A phenylalanine stands out from a helix of the target, an ACT domain-containing protein from Siphonobacter. That helix and a neighbouring strand form the site addressed here by an 81-residue minibinder.

Target sequence: MNQSILRIQVIGNASQKLVFNVLNAINRRKGNRVRQMDFAYRDKSQRGFLNVELHEPEHVLIRRISAVEGVVRVNSVAAF

Starting binder sequence: EEEEEEEEDEEEFERLLEEQPNASFLKGISIRNLFRIFRAIKRILKALKKGKAKEGTVRFDFETPELEVEIEFKEEEEESQ

A model of the two together, with the target as the first chain:
């Protein structure tokens, strides 16, 4: 109730490093916690979801993940 | 056979950690669990490169913790028709 869990979709290249760089970007902000990750690999790309306990504005984290090498698209998966 | 692959995987994982600009992503995450994730991803990517797999999925729950790996193989591997 006092916590905000954000589900983030990350699309990028199918590299070994991308997920670890994304985890790094999330953990860089104290208080953020990755709860779950679910990454799918197909062809030469990956599509992943992360459930994050967020302690910063959503758009700040999204911008930071977007700057990770190999990331093509980042967005929150919120109900419209 | 599998033990030799684990030693190679561990060496690759150590190199990946050394390439990180800093160790901030290691804070609060077990290195052992990161290695398990690393191996799972490598297994999937290897199967995709060889053309044996159609898709691979890695799921990790950081609270339990629990790792699930699924690899969907192409039907030609099972099909003899």

All structures and binding changes described here are computational predictions, not experimental observations.

The phenylalanine is the target's F20, and the binder initially surrounds it with L16 from its first helix and L34, I37 and F38 from its second. Further along the second helix, the binder's I41, I44, L45 and L48 lie against the target's Y41. The binder's first strand and the loop after it pair with the target's strand from R35 to Y41 through backbone hydrogen bonds. Each trial mutates the baseline, meaning the best design so far.

## Trial 1: T57S

Predicted binding after T57S is on par with that of the baseline. This binder strand residue only grazes the target's D38, F39 and A40 as threonine, and rests against A40 as serine. Threonine's extra methyl group seems to contribute little, and the mutation is not kept.

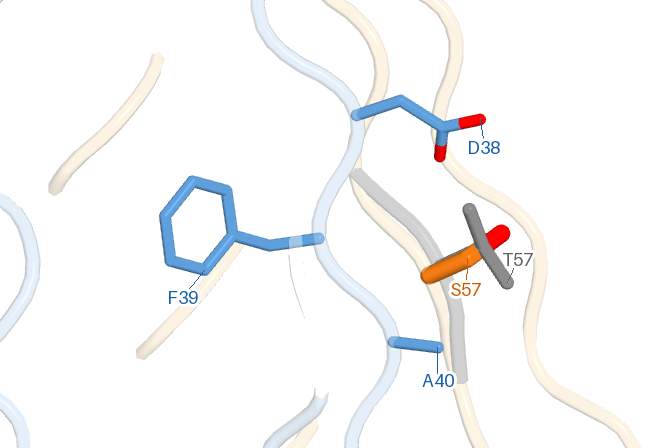
T57S near the target's D38, F39 and A40, with the old side chain in gray, the new one in orange and target residues in blue. The close-ups each come from a single predicted structure, whose polar contacts are dashed; some don't hold up in repeat predictions, and the text doesn't count them.

## Trial 2: G28K

Here G28K is examined, and modelled binding is essentially unaffected. The binder's loop glycine has no lasting contact, whereas lysine leans on the target's N27 and hydrogen-bonds to its backbone. An exposed hydrogen bond may do little more than replace one made with water. Glycine stays.

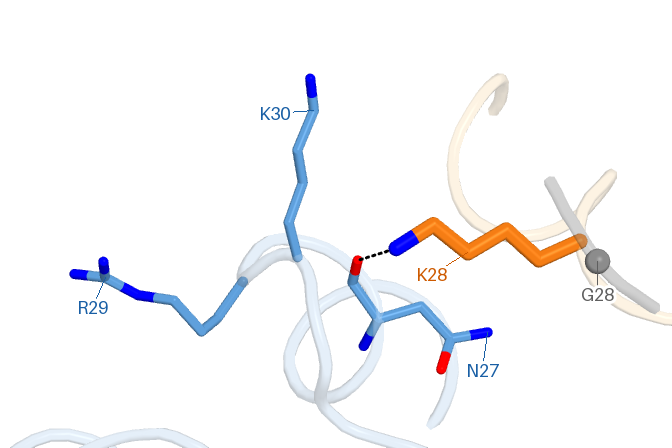
G28K beside the target's N27, R29 and K30.

## Trial 3: F38Y

The predicted outcome for F38Y, relative to the baseline, is a wash. On the binder's second helix, either ring packs against the target's Q16 and F20, and a backbone hydrogen bond to Q16 persists. The shared aromatic ring probably does the work, with the hydroxyl adding little. The baseline is unchanged.

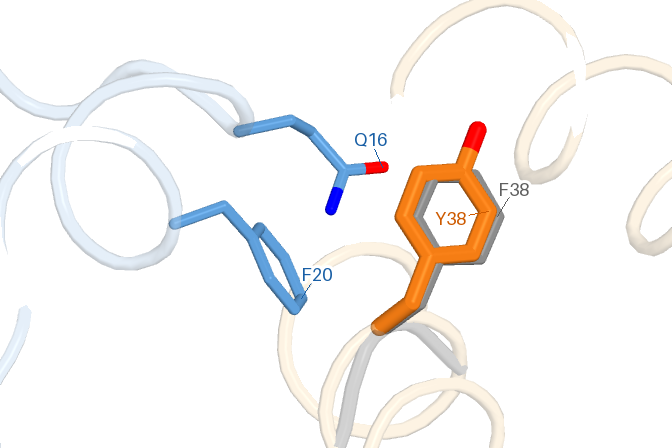
F38Y with the target's Q16 and F20.

## Trial 4: Q20M, F25G and E55S

Carrying Q20M, F25G and E55S, the binder is predicted to attach more firmly. In the loop after its first helix, methionine 20 trades a hydrogen bond to the target's N21 for packing on N24. Glycine 25 gives up the ring's packing on the target's N24 but makes backbone hydrogen bonds to both N24 and N27. On the strand, serine 55 forfeits a salt bridge to the target's R42.

Nearby, the binder's N22 gains a backbone hydrogen bond to the target's N24, and its L26 and F13 reach the target's L23 and F20, respectively. Glycine's flexibility may let the loop settle against the helix, though no single mutation can be credited. All three enter the baseline.

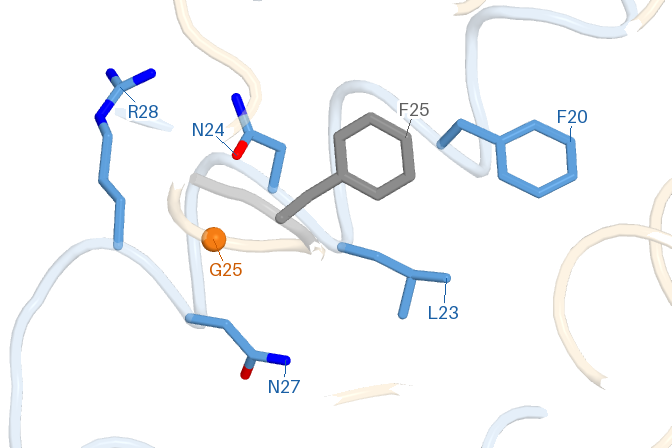
F25G among the target's F20, L23, N24, N27 and R28.

## Trial 5: G25N, D61E and E63A

With G25N, D61E and E63A, predicted binding is worse than that of the baseline. The binder's asparagine 25 still hydrogen-bonds to the target's N24 and N27, and also touches R28. At the strand's end, the longer glutamate 61 replaces a hydrogen bond to the target's Q36 with packing, while alanine 63 loses salt bridges to R33 and R35. The binder's F62 also slips off the target's L23 and Q36. Lost charge pairing or a disturbed loop could be responsible, and the set is discarded.

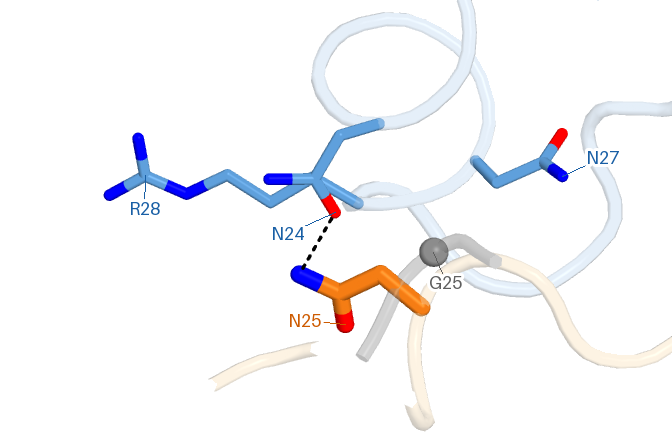
G25N with the target's N24, N27 and R28.

## Trial 6: E19Y, I37D and L45V

Here E19Y, I37D and L45V are tested together, and modelled binding is sharply diminished. On the binder's first helix, position 19 loses a faint contact with the target's K17. On the second, aspartate 37 still meets the target's M37 but no longer F20, and the shorter valine 45 keeps Y41 but loses A14. The binder's loop also sheds backbone hydrogen bonds to the target's N24. Placing a charge in a hydrophobic patch is the likeliest cost, although it is not isolated. None is retained.

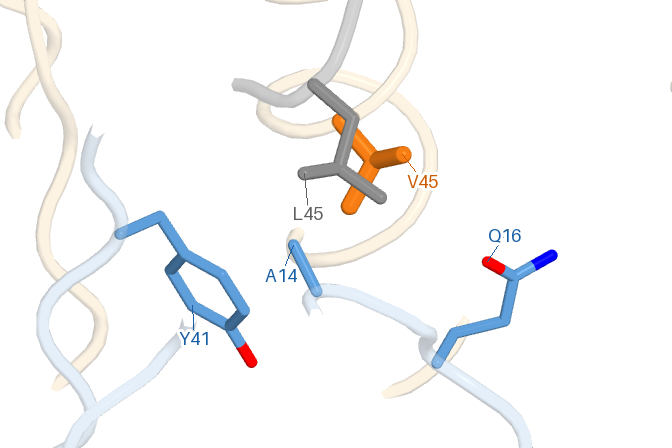
L45V with the target's A14, Q16 and Y41.

## Trial 7: L48N, S55I and F60L

The computed outcome for L48N, S55I and F60L is a loss against the baseline. Late in the binder's second helix, leucine 48 lies on the target's Y41, which the polar asparagine merely brushes. On the strand, isoleucine 55 remains peripheral, and leucine 60 preserves both packing and backbone pairing with the target's M37. The binder's D61 loses its hydrogen bond to the target's Q36. Reduced hydrophobic cover on the tyrosine is a plausible cause, and the baseline stands.

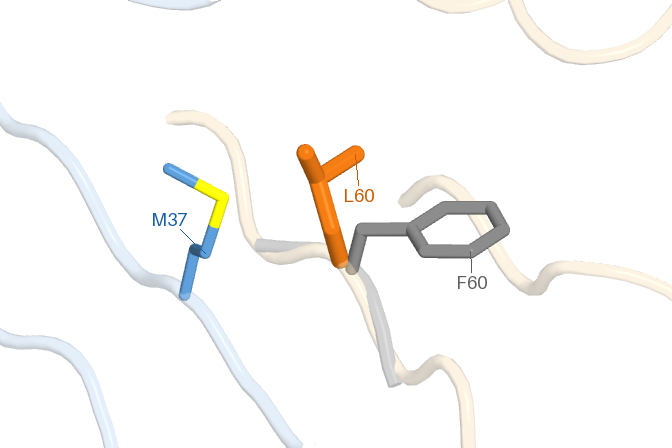
F60L against the target's M37.

## Trial 8: L34M

Carrying L34M, the binder is expected to attach about as firmly as before. Leucine and methionine at this second-helix position both rest on the target's F20, and the binder's M20 picks up contacts with the target's F20 and N21. Either hydrophobic side chain appears able to cover the ring. Leucine remains.

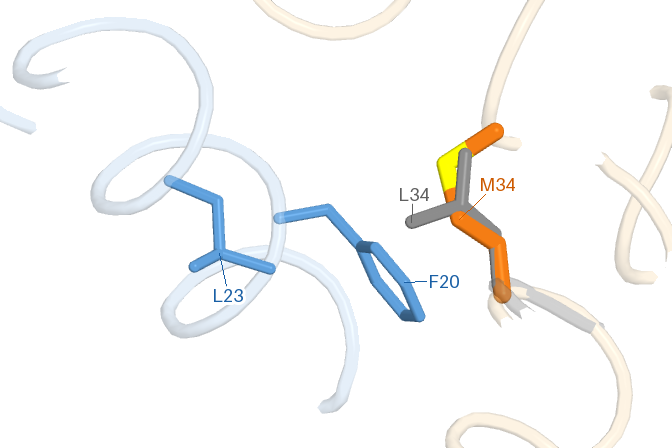
L34M near the target's F20 and L23.

## Trial 9: K54D

After K54D, predicted binding is level with the baseline. The binder's strand lysine only skims the target's R42, and aspartate is similarly distant from Y41, R42 and D43. Reversing the charge creates no salt bridge, probably because the position is too far out. It is not adopted.

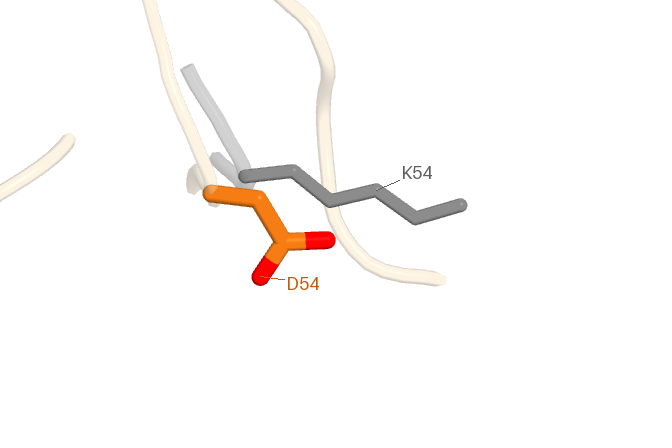
K54D, with no target residue close enough to be drawn.

## Trial 10: F38Y, I41W and K54Y

This trial combines F38Y, I41W and K54Y, and modelled binding is diminished. In the binder's second helix, tryptophan 41 adds packing on the target's S15 and a hydrogen bond to Y41, but loses isoleucine's contact with V19. Tyrosine 38 keeps the target's F20 but loses Q16, and the binder's L45 leaves the target's A14. Tyrosine 54 stays peripheral. Since F38Y alone is neutral, suspicion falls on the bulky tryptophan, which may displace its neighbours. The set is dropped.

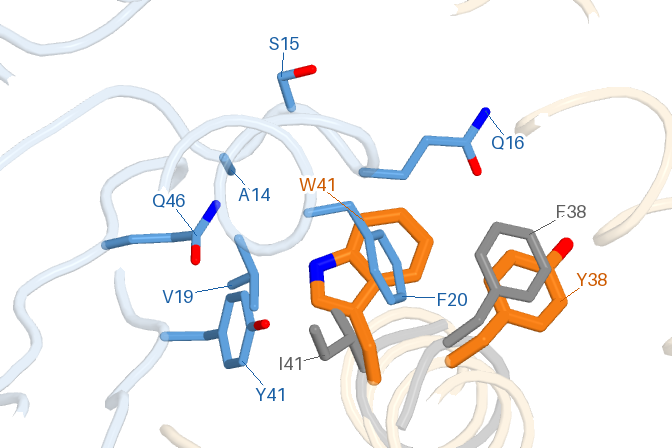
I41W and F38Y with target residues including S15, Q16, V19, F20 and Y41.

## Trial 11: F13H, L16V and L26M

For F13H, L16V and L26M, the predicted result is a loss relative to the baseline. On the binder's first helix, histidine 13 loses the target's F20, and valine 16 loses Q16, K17 and F20. Loop methionine 26 keeps the target's L23 and N24 and reaches F20, but the binder's N22 and G25 lose their backbone hydrogen bonds to N24. Smaller or more polar residues probably leave the first helix unable to engage. These mutations are not carried forward.

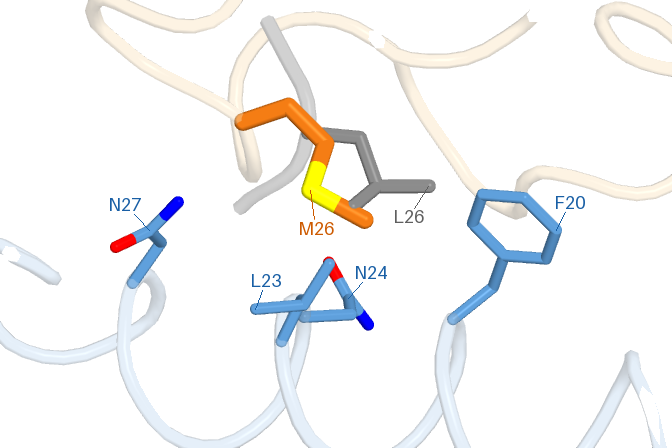
L26M with the target's F20, L23, N24 and N27.

## Trial 12: E12A

With E12A, the binder is predicted to hold the target with similar firmness. Neither glutamate nor alanine at this first-helix position makes a persistent target contact, so removing the charge presumably costs little. The baseline keeps glutamate.

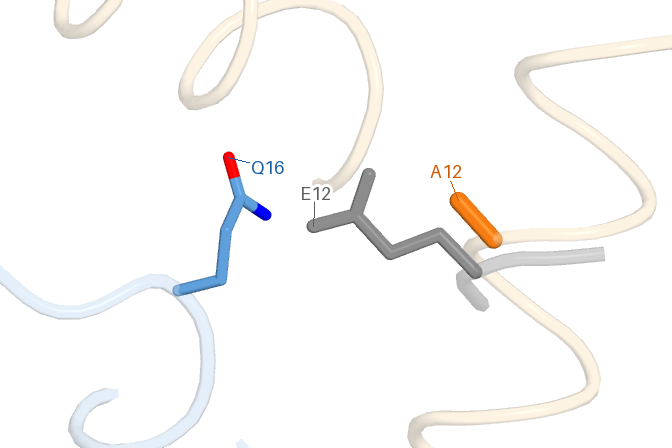
E12A near the target's Q16.

## Trial 13: L16M

Predicted binding after L16M is better than that of the baseline. On the binder's first helix, leucine touches the target's Q16, K17 and F20, while methionine touches only K17 and F20. The binder's F13 also leaves the target's F20, so the contacts alone do not explain the gain. A long, flexible side chain may fit this surface more comfortably than branched leucine or valine. L16M joins the baseline.

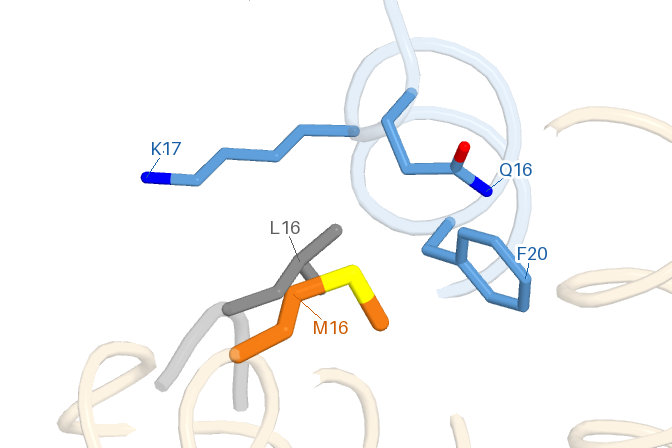
L16M with the target's Q16, K17 and F20.

## Trial 14: G25T

Here G25T is examined, and computed binding is weakened. The binder's loop threonine hydrogen-bonds to the target's N24 and N27 and adds packing on R28, but glycine's backbone bond to N24 gives way to one involving a side chain. The pattern resembles that of asparagine at this position. The loop may favor a backbone shape or close approach that is easiest without a side chain, and glycine is retained.

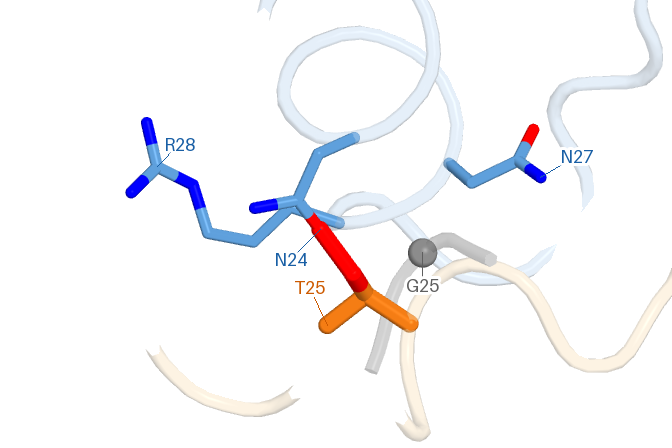
G25T with the target's N24, N27 and R28.

## Trial 15: F60M

The modelled outcome for F60M is a wash against the baseline. Like phenylalanine, and leucine earlier, methionine on the binder's strand packs on the target's M37 and maintains backbone pairing with it. The binder's F62 loses contact with the target's Q36 at no evident cost. An aromatic ring seems unnecessary at position 60, but the baseline is unchanged.

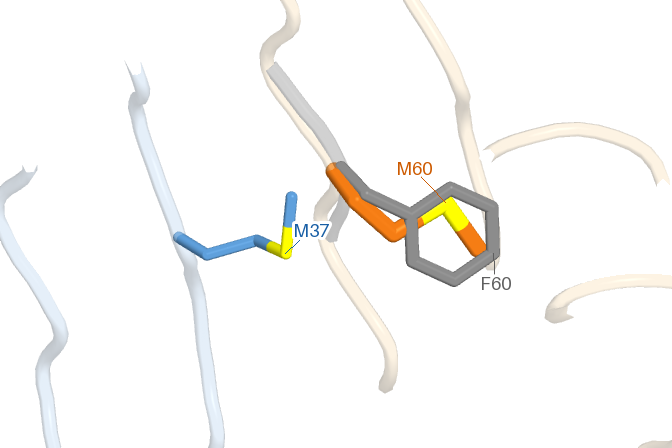
F60M against the target's M37.

## Trial 16: E76P

Carrying E76P, the binder is expected to attach with much the same firmness. This loop position near its C-terminus has no steady target contact as either residue, so proline's backbone restriction probably goes unnoticed at the interface. It is not kept.

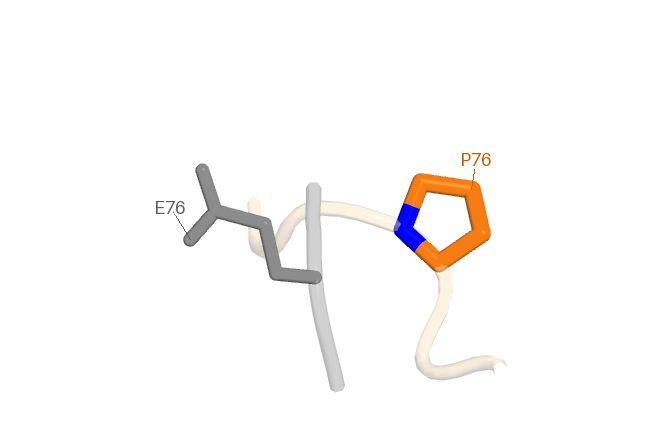
E76P, with the old binder laid onto the new pose and no target residue close enough to be drawn.

## Trial 17: E7A, F38Y and L48I

After E7A, F38Y and L48I, predicted binding roughly matches the baseline. The binder's position 7 stays away from the target, tyrosine 38 preserves the contacts with the target's Q16 and F20, and isoleucine 48 still covers Y41, as asparagine did not. The binder's K42 loses a backbone hydrogen bond to the target's Q16, and its R59 a salt bridge to D38. Conserved hydrophobic packing may explain the tolerance. None is adopted.

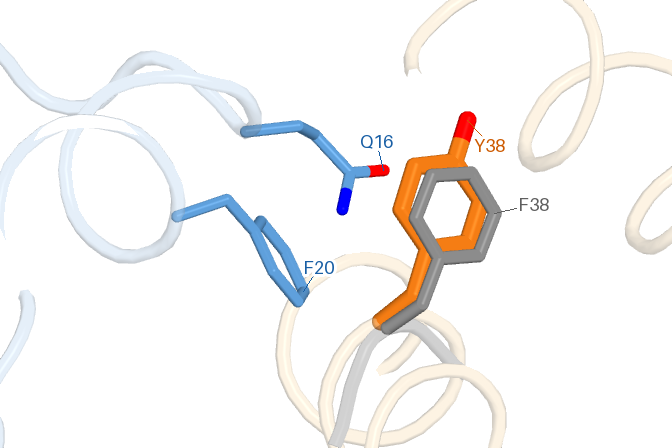
F38Y beside the target's Q16 and F20.

## Trial 18: G25P, L45F and F62T

Here G25P, L45F and F62T are combined, and modelled binding is diminished. The binder's proline 25, which has no backbone NH, loses the hydrogen bonds to the target's N24 and N27. Phenylalanine 45 keeps leucine's contacts and adds the target's S15. Threonine 62 preserves backbone pairing with the target's R35 and hydrogen-bonds to the V34 and R35 backbone, but gives up the ring's packing on L23, V34, Q36 and M37. Either loop mutation could account for the loss, and the set is discarded.

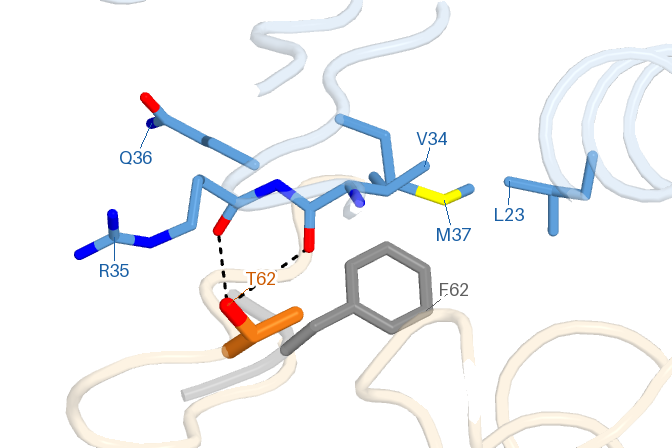
F62T with the target's L23, V34, R35, Q36 and M37.

## The best design and what the target wants

The best design carries L16M, Q20M, F25G and E55S. It has a confidently modelled interface and is predicted to bind better than the starting binder.

Final binder sequence: EEEEEEEEDEEEFERMLEEMPNASGLKGISIRNLFRIFRAIKRILKALKKGKAKSGTVRFDFETPELEVEIEFKEEEEESQ

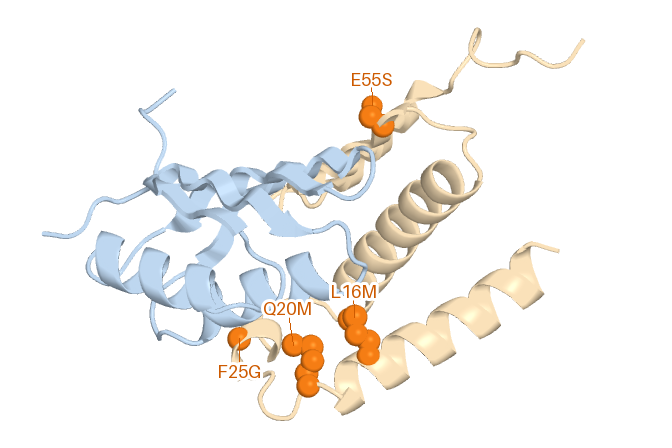
The final complex, with the target in pale blue, the binder in pale orange and side chains that differ from the start as orange spheres.

The predictions favor hydrophobic cover on the target's two aromatic landmarks. Around the target's F20, that means methionine at binder position 16, leucine or methionine at 34, isoleucine at 37 and phenylalanine or tyrosine at 38. Around the target's Y41, it means aliphatic residues at binder positions 41, 44, 45 and 48.

They also favor glycine at binder position 25, in a loop whose backbone meets the target's N24 and N27, flanked by M20 and L26. Along the paired strand, the binder keeps its backbone hydrogen bonds, phenylalanine or methionine at 60, a large ring at 62 and an acid at 63 facing the target's R35. Binder positions 12, 54, 57 and 76 tolerate the single changes tried.

The clearest thing to avoid is a side chain at binder position 25. On evidence from combined mutations only, the predictions also disfavor charged or polar residues at 37 and 48, tryptophan at 41, and small residues at 16 and 62.